A binder at this site had to cover exposed hydrophobic side chains on a helical stretch of the target while also satisfying the polar groups of a neighbouring strand and the positive charges on nearby loops. The target was a C2 domain-containing protein from an asterid plant. All structures and binding outcomes described here were computed, and none was measured in an assay.

The target sequence was: MDCRNLEITVVSAKDLEDVRVFFGKTAVHARVSISGKAATATERRTPTDRHGNKNPAWNFTTSYTVTEAMVQGSSRMLVVKLYCDSNAGDIYIGEVHISLRELFESATVNSQAGLNEKGGSVGGGGPRSAVMISPVMKGGVQSLGSLTIAYSFGEMVTIDNVLMSETIAPLLLQRRL

The starting design, a helical minibinder of 63 residues, was: MKTVEEQIEELIAETLRLAETDSEESKKAFERVQKFQKENNVSKQDAFEYFISLGDHLKALRQ

This is the structural model for those sequences.
Amino acid sequence: MDCRNLEITVVSAKDLEDVRVFFGKTAVHARVSISGKAATATERRTPTDRHGNKNPAWNFTTSYTVTEAMVQGSSRMLVVKLYCDSNAGDIYIGEVHISLRELFESATVNSQAGLNEKGGSVGGGGPRSAVMISPVMKGGVQSLGSLTIAYSFGEMVTIDNVLMSETIAPLLLQRRL
Amino acid sequence: MKTVEEQIEELIAETLRLAETDSEESKKAFERVQKFQKENNVSKQDAFEYFISLGDHLKALRQ
């Protein structure tokens, strides 16, 4: 299968809803995943920002291996859920969903935005990277605040399905795609 | 009760763990993954996605 590395940095959020039930600073973390049947295995948690209140900053970087089918399709989403830490357990704030296709398309367009004749750059005029600011959603409607992510797509590589245990494990556990 | 997703993730995690130390046992573990796929209608594409996702997760835990 044809795959790419997707490097995600969960940079910060701004003007989040205050969901606290007691006094103190709002301590926020994010949980990142890729939607689909394997979503549980993709989940990553940022450190908690204990100082930013409704404007947390994490600058948390993680990487995913994504297939070309995920990128070219419309159904696979980067999902970032936001939680406030509390003594009674985490309190949900809201979430962002961005399709992998939208991320990829924006990275090729944005990489070319500063050049007049951009359609000429192979691979989208550089590292296939961008910064995206997305509104926070709650219950399928826009809530307060926004999330900033930075991201890049790596070069396409082919991974052989037949040798998955021998091919993928060294690449994913000890080596990069 | 374990879901189909939880069961295949466990089989794949065992396969990946064995791949580091015992390639012959890892191949046997992978055969159990393939059997589970067939019995539970897990596509080759879905199984591949489980492998890459769990591999990325294990790599992230080491960093």

The K59V mutant's engagement with the target likely remained steady. Lys59, on the binder's third helix, only grazed target Leu172, Leu173 and Arg175, and valine was similarly peripheral beside target Leu173, Arg175 and Arg176. There was apparently little to gain or lose, and the starting sequence remained the working design.

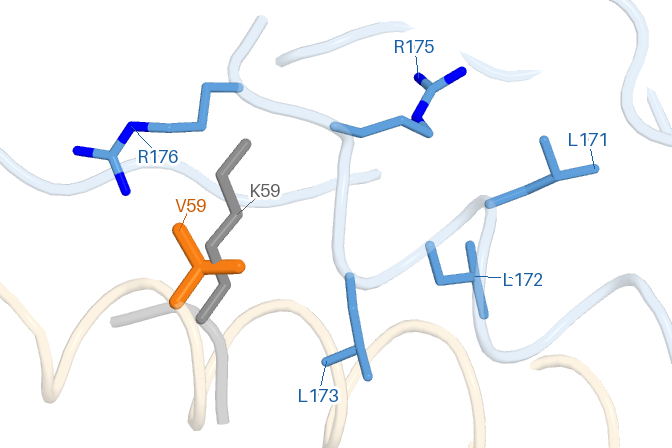
K59V is shown near target Leu172, Leu173, Arg175 and Arg176, with the old side chain gray, the new one orange and target residues blue. Each close-up shows one of several predicted models, with close polar atoms joined by dashes; a bond that most other predictions lack is treated as absent in the text.

Applied to the working design, F48W was predicted to disfavor binding. Binder Phe48, also on the third helix, nestled among target Met1, Cys3, Thr67, Ile159, Asn161, Met164 and Ile168. The mutant could not be placed reliably, so I could only infer that the larger indole fitted this mostly nonpolar pocket poorly.

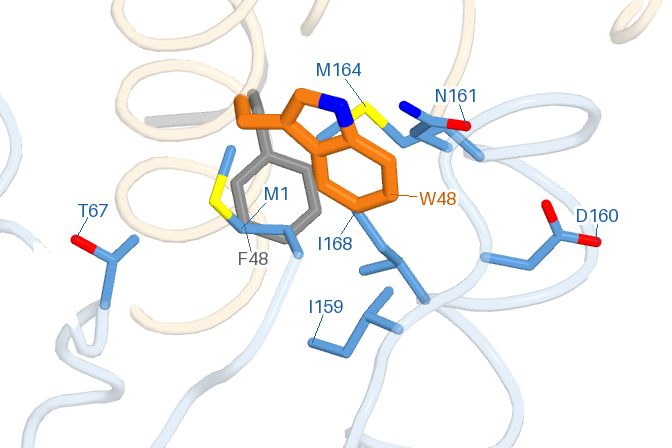
F48W is shown with target Met1, Thr67, Ile159 and Met164.

Between the working design and the F48Y mutant, the better predicted binder was the working design. Tyrosine added only a hydroxyl to the ring, yet no dependable model of the complex emerged. The pocket may have lacked either room or a hydrogen-bonding partner for that group.

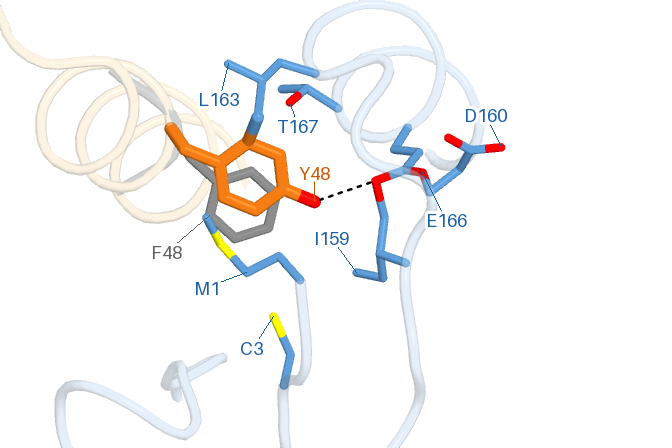
F48Y is shown with target Met1, Cys3 and Ile159.

F30V appeared in the calculations to impair binding. Phe30, on the binder's second helix, had rested against Met164 and Ser165 in the target's helical stretch. The mutant's position was uncertain, but valine's short reach and weak preference for helices were both plausible causes.

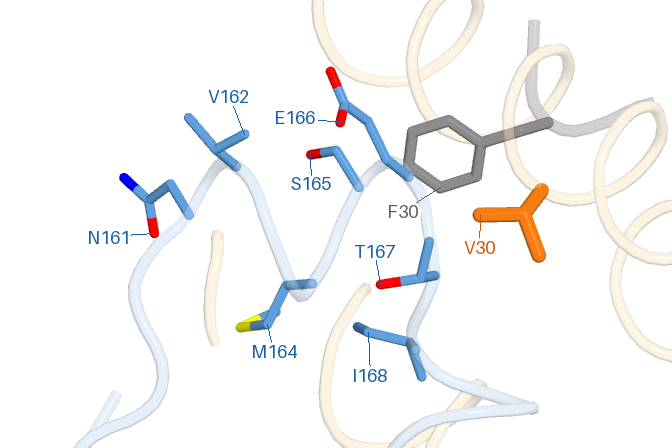
F30V is shown with target Met164, Ser165 and Ile168.

With I52M, the binder's predicted affinity fell. Ile52 lay one turn along the third helix from Phe48 and touched target Thr65 and Leu172. Without a trustworthy structure for the mutant, my best guess was that flexible methionine filled this space less well than compact, branched isoleucine.

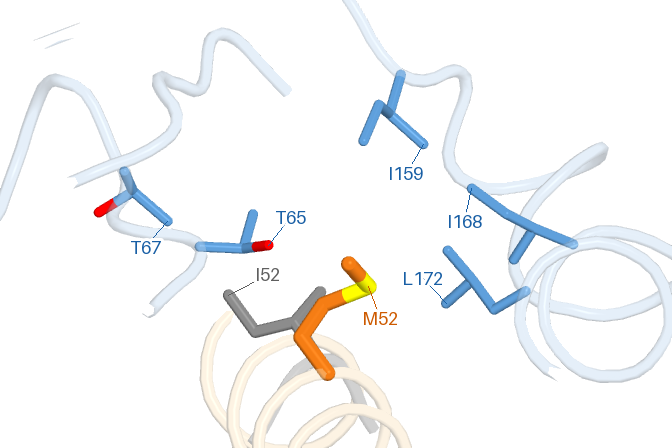
I52M is shown with target Thr65, Ile168 and Leu172.

The F30L mutant likely engaged the target about as well as the working design, and it was not kept. The binder shifted, and Leu30 met target Leu172 in place of Met164 and Ser165. Target Ile168 traded binder Phe48 for Phe51, while binder Leu16 and Ile52 lost target Ala169 and Leu172, respectively. Leucine, unlike valine, may have been long enough to find compensating packing.

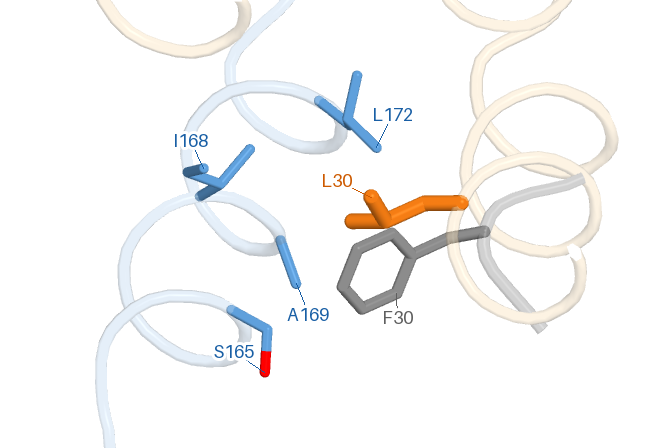
F30L is shown with target Ser165, Ile168 and Leu172, the old binder superimposed on the new pose.

Introducing F48R was predicted to disfavor binding severely. No reliable arrangement was found, but putting a charged guanidinium where the phenyl ring had met target Met1, Ile159 and Met164 would presumably carry a heavy desolvation cost. That could explain why it fared worse than the aromatic replacements.

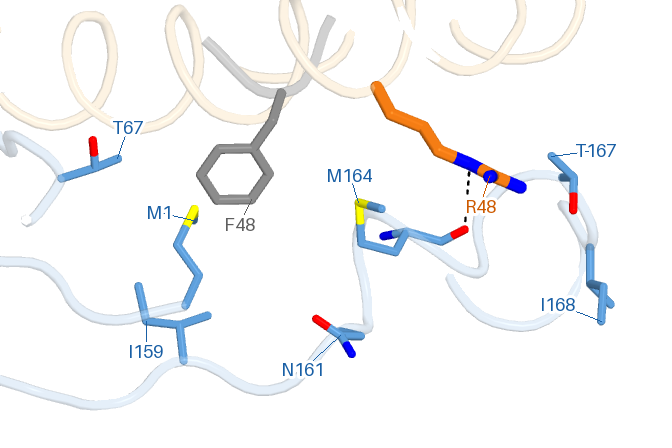
F48R is shown with target Met1, Ile159, Met164 and Ile168.

Of the A60R mutant and the working design, the latter was expected to bind better. Ala60, near the binder's C terminus, sat against the target's loop residue Arg44. Crowding or repulsion between the arginines was a reasonable explanation, although the mutant complex was too uncertain to show either.

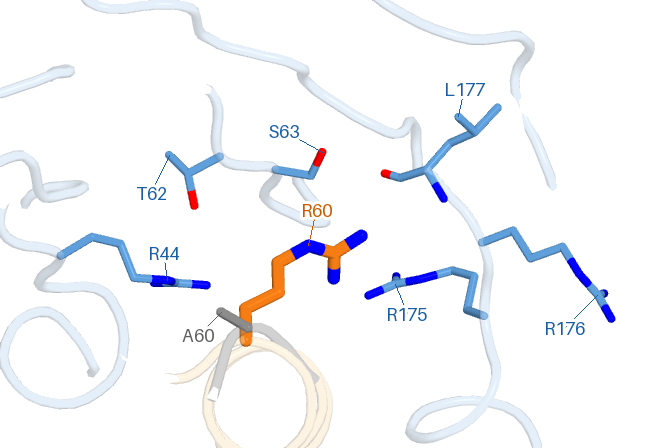
A60R is shown with target Arg44, Thr62 and Ser63.

D46W appeared to weaken the modelled binding. Asp46, early in the binder's third helix, had lain against target Lys37 and formed a salt bridge with it. Where the tryptophan went was unresolved, but a neutral ring could not have preserved that charge pair.

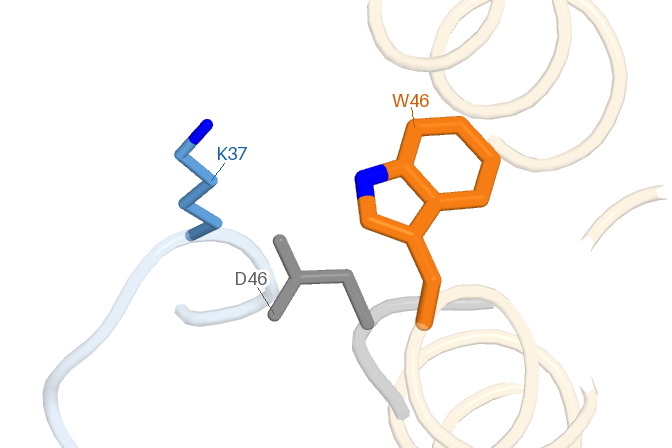
D46W is shown with target Lys37.

With D56G, the computed affinity dropped. Binder Asp56 had packed against Tyr64 and Thr65 on a target strand and hydrogen-bonded to both the backbone and side chain of Thr65, while its own backbone bonded to target Arg44. The mutant gave no convincing complex. Glycine removed the carboxylate and may also have loosened the third helix.

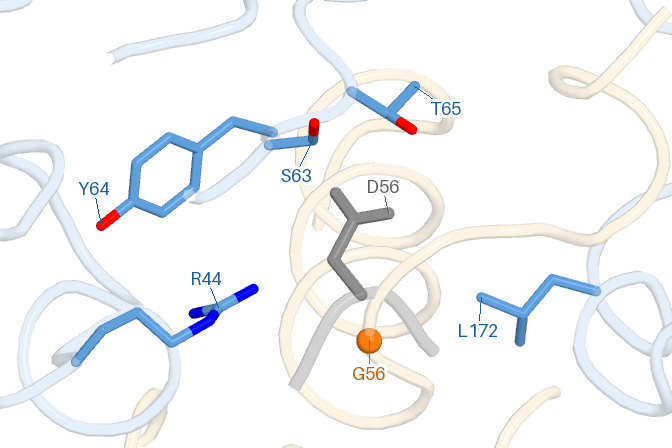
D56G is shown with target Arg44, Tyr64 and Thr65.

The F48M mutant's engagement with the target likely faded. Methionine kept the position nonpolar, but the binder could not be positioned with any assurance. Hydrophobicity alone seemed insufficient for the pocket around target Met1 and Met164, and the working design was still the starting sequence.

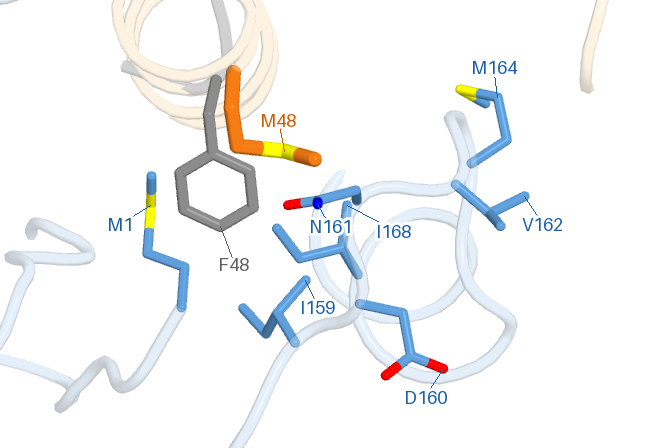
F48M is shown with target Met1, Ile159, Met164 and Ile168.

Applied to the working design, F51Y was predicted to favor binding, and it was carried forward. On the binder's third helix, Phe51 had touched target Met164, whereas tyrosine lay against Ser165 and the whole binder shifted. Binder Thr15 gained target Leu172, binder Ser23 gained target Leu173, and binder Leu16 moved from target Ala169 to Ala41. Binder Phe30 let go of target Met164 and Ser165. A more polar ring may have suited the serine, but no hydrogen bond between them was evident, and the benefit could have come from the wider repositioning.

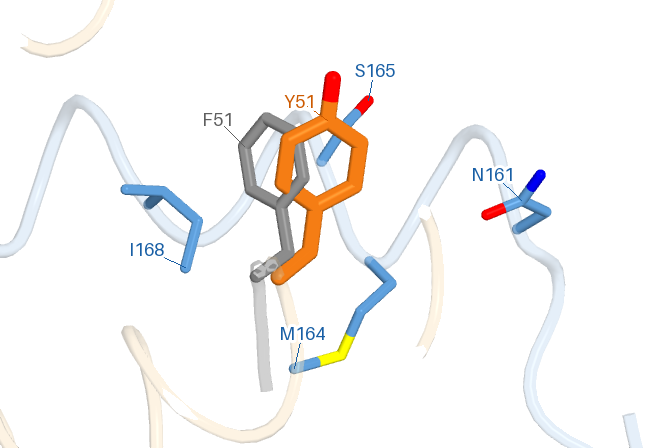
F51Y is shown with target Met164, Ser165 and Ile168.

Between the new working design and its H57N mutant, the prediction preferred the working design. Binder His57 had rested on target Ala41 and hydrogen-bonded to its backbone, while asparagine merely brushed target Ala41, Glu43 and Arg44. The binder moved again, giving up the contacts that its Thr15, Leu16 and Ser23 had just acquired and returning its residues 30 and 51 to target Met164. The histidine may therefore have helped to hold the new orientation.

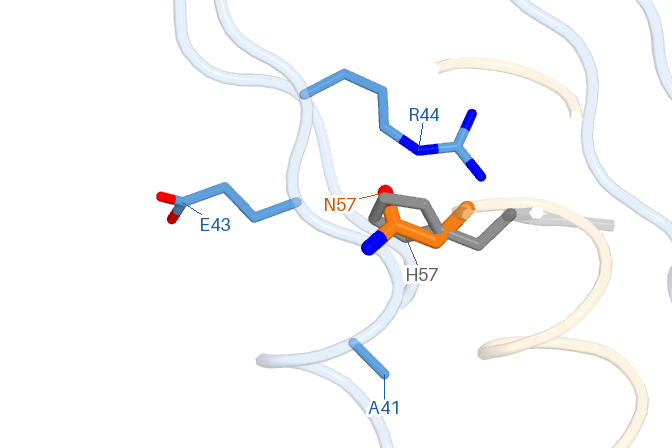
H57N is shown with target Ala41, Glu43 and Arg44.

S53I appeared to improve predicted binding greatly, and it joined F51Y in the working design. Ser53, on the binder's third helix, had scarcely reached target Ala38, Ala41 and Thr42. Isoleucine packed against all of them and against target Lys37, probably burying methyl and methylene groups that serine had left uncovered. Elsewhere, binder Phe48 exchanged target Cys3 for Asp160 and binder Tyr51 picked up target Met164, while binder Leu16 and Glu49 lost target Ala41 and Met70, respectively.

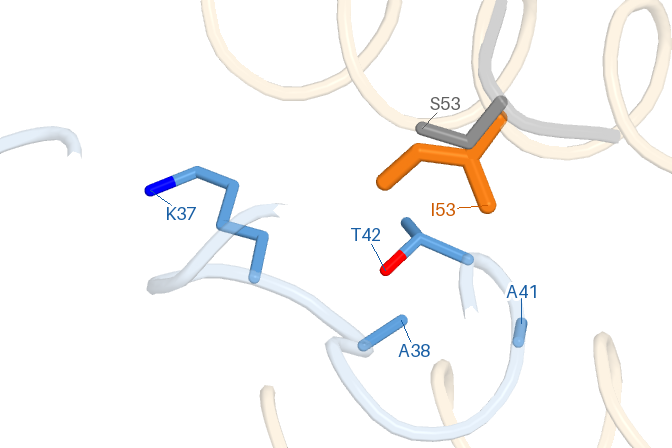
S53I is shown with target Lys37, Ala38, Ala41 and Thr42.

With E49W, the expected affinity fell steeply. Binder Glu49 had lain against target Lys37 and formed a salt bridge with target Arg76. Tryptophan contacted target Ile34, Met70 and Arg76 and even hydrogen-bonded to the backbone of Lys37, but this apparently could not repay the loss of the charge pair. Binder Tyr50 and Ala60 also parted from target Lys37 and Arg44, respectively, which may have added to the cost.

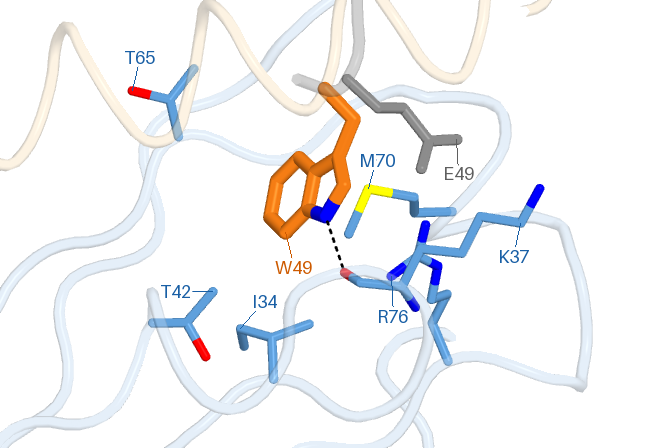
E49W is shown with target Ile34, Lys37, Met70 and Arg76.

When F48M was made alongside F51Y and S53I, engagement with the target likely weakened. This time the methionine could be placed, and it retained target Met1, Ile159, Asp160, Asn161 and Met164 but missed Thr67. Binder Leu16 and Glu49 recovered their contacts with target Ala41 and Met70 without rescuing the mutant. I inferred that a flat, rigid ring filled the pocket more completely.

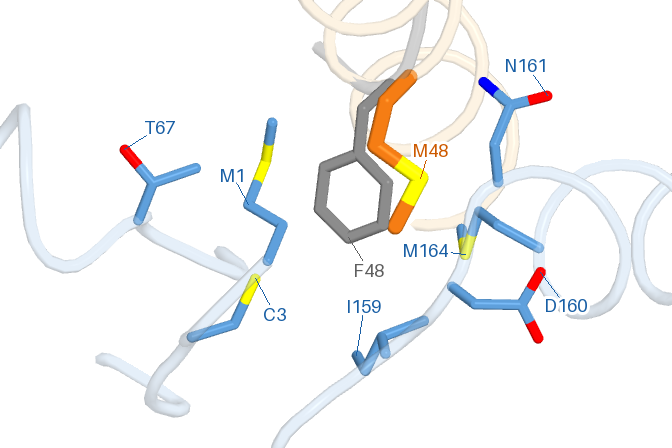
F48M is shown with target Met1, Thr67, Asp160 and Met164.

In the same working design, I52L was computed to disfavor binding. Leucine touched target Thr65 and Met164 just as isoleucine had. Binder Phe48 swapped target Asp160 for Cys3, and binder Leu16 and Glu49 regained target Ala41 and Met70. These contacts did not explain the decline, although together with I52M it suggested a preference for isoleucine's shape.

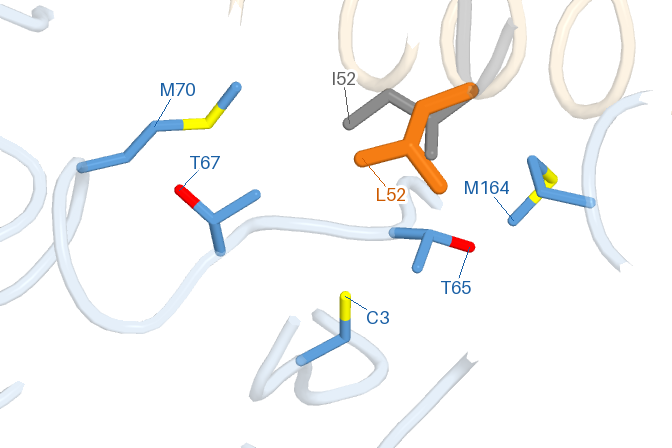
I52L is shown with target Thr65, Thr67 and Met164.

Of the D56N mutant and the working design, the better predicted binder was the working design by a wide margin. Asparagine preserved the packing against target Tyr64 and Thr65 and the hydrogen bond to the Thr65 backbone, but lost the bond to its side chain. Binder Ile53 and His57 also lost their hold on target Ala41, despite some packing gains elsewhere. Since aspartate and asparagine are nearly the same size, the carboxylate itself seemed to matter, in keeping with D56G.

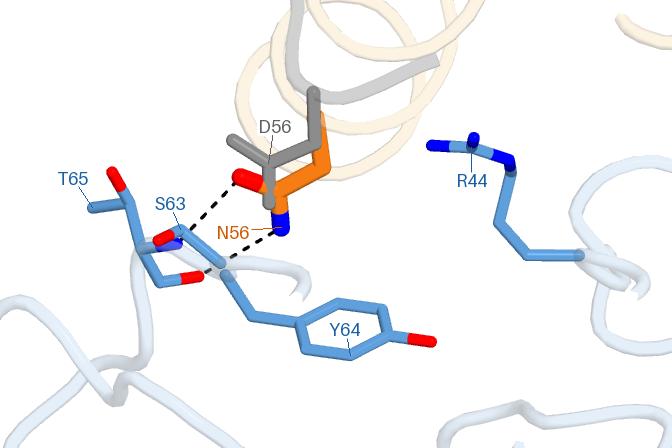
D56N is shown with target Arg44, Tyr64 and Thr65.

The best design overall carried F51Y and S53I and was predicted to bind far better than the start, with a confidently modelled interface. Its sequence was: MKTVEEQIEELIAETLRLAETDSEESKKAFERVQKFQKENNVSKQDAFEYYIILGDHLKALRQ

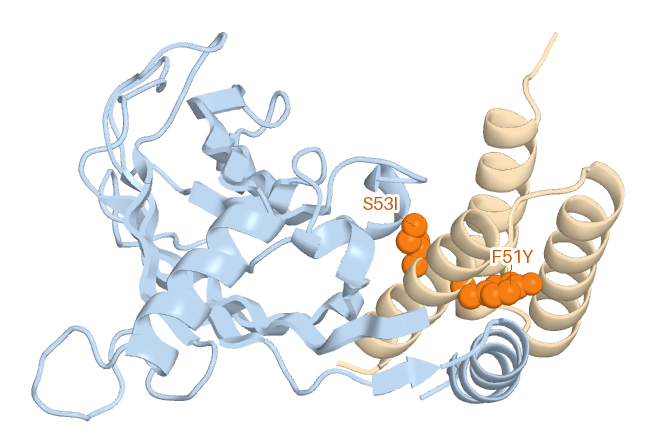
The final complex is shown with the target pale blue, the binder pale orange and the side chains introduced by F51Y and S53I as orange spheres.

The predictions favored a binder whose third helix carried most of the interface with closely fitted side chains. They preferred phenylalanine at binder position 48, in the pocket of target Met1, Thr67, Ile159 and Met164, and isoleucine at 52, against target Thr65 and Met164. Isoleucine at 53, covering target Lys37, Ala38, Ala41 and Thr42, brought the largest predicted gain, and tyrosine at 51, beside target Met164 and Ser165, also helped. On the second helix, position 30 accepted phenylalanine or leucine but fared worse with valine.

Around that packing, the predictions favored keeping binder Asp46 and Glu49 opposite target Lys37 and Arg76, binder Asp56 bonded to target Thr65, and binder His57 bonded to the backbone of target Ala41. Binder position 59 tolerated lysine or valine. They argued against trading the salt bridges for aromatic bulk, removing the carboxylate at 56, placing arginine at 60 beside target Arg44, or replacing binder Phe48 or Ile52 even with close chemical relatives.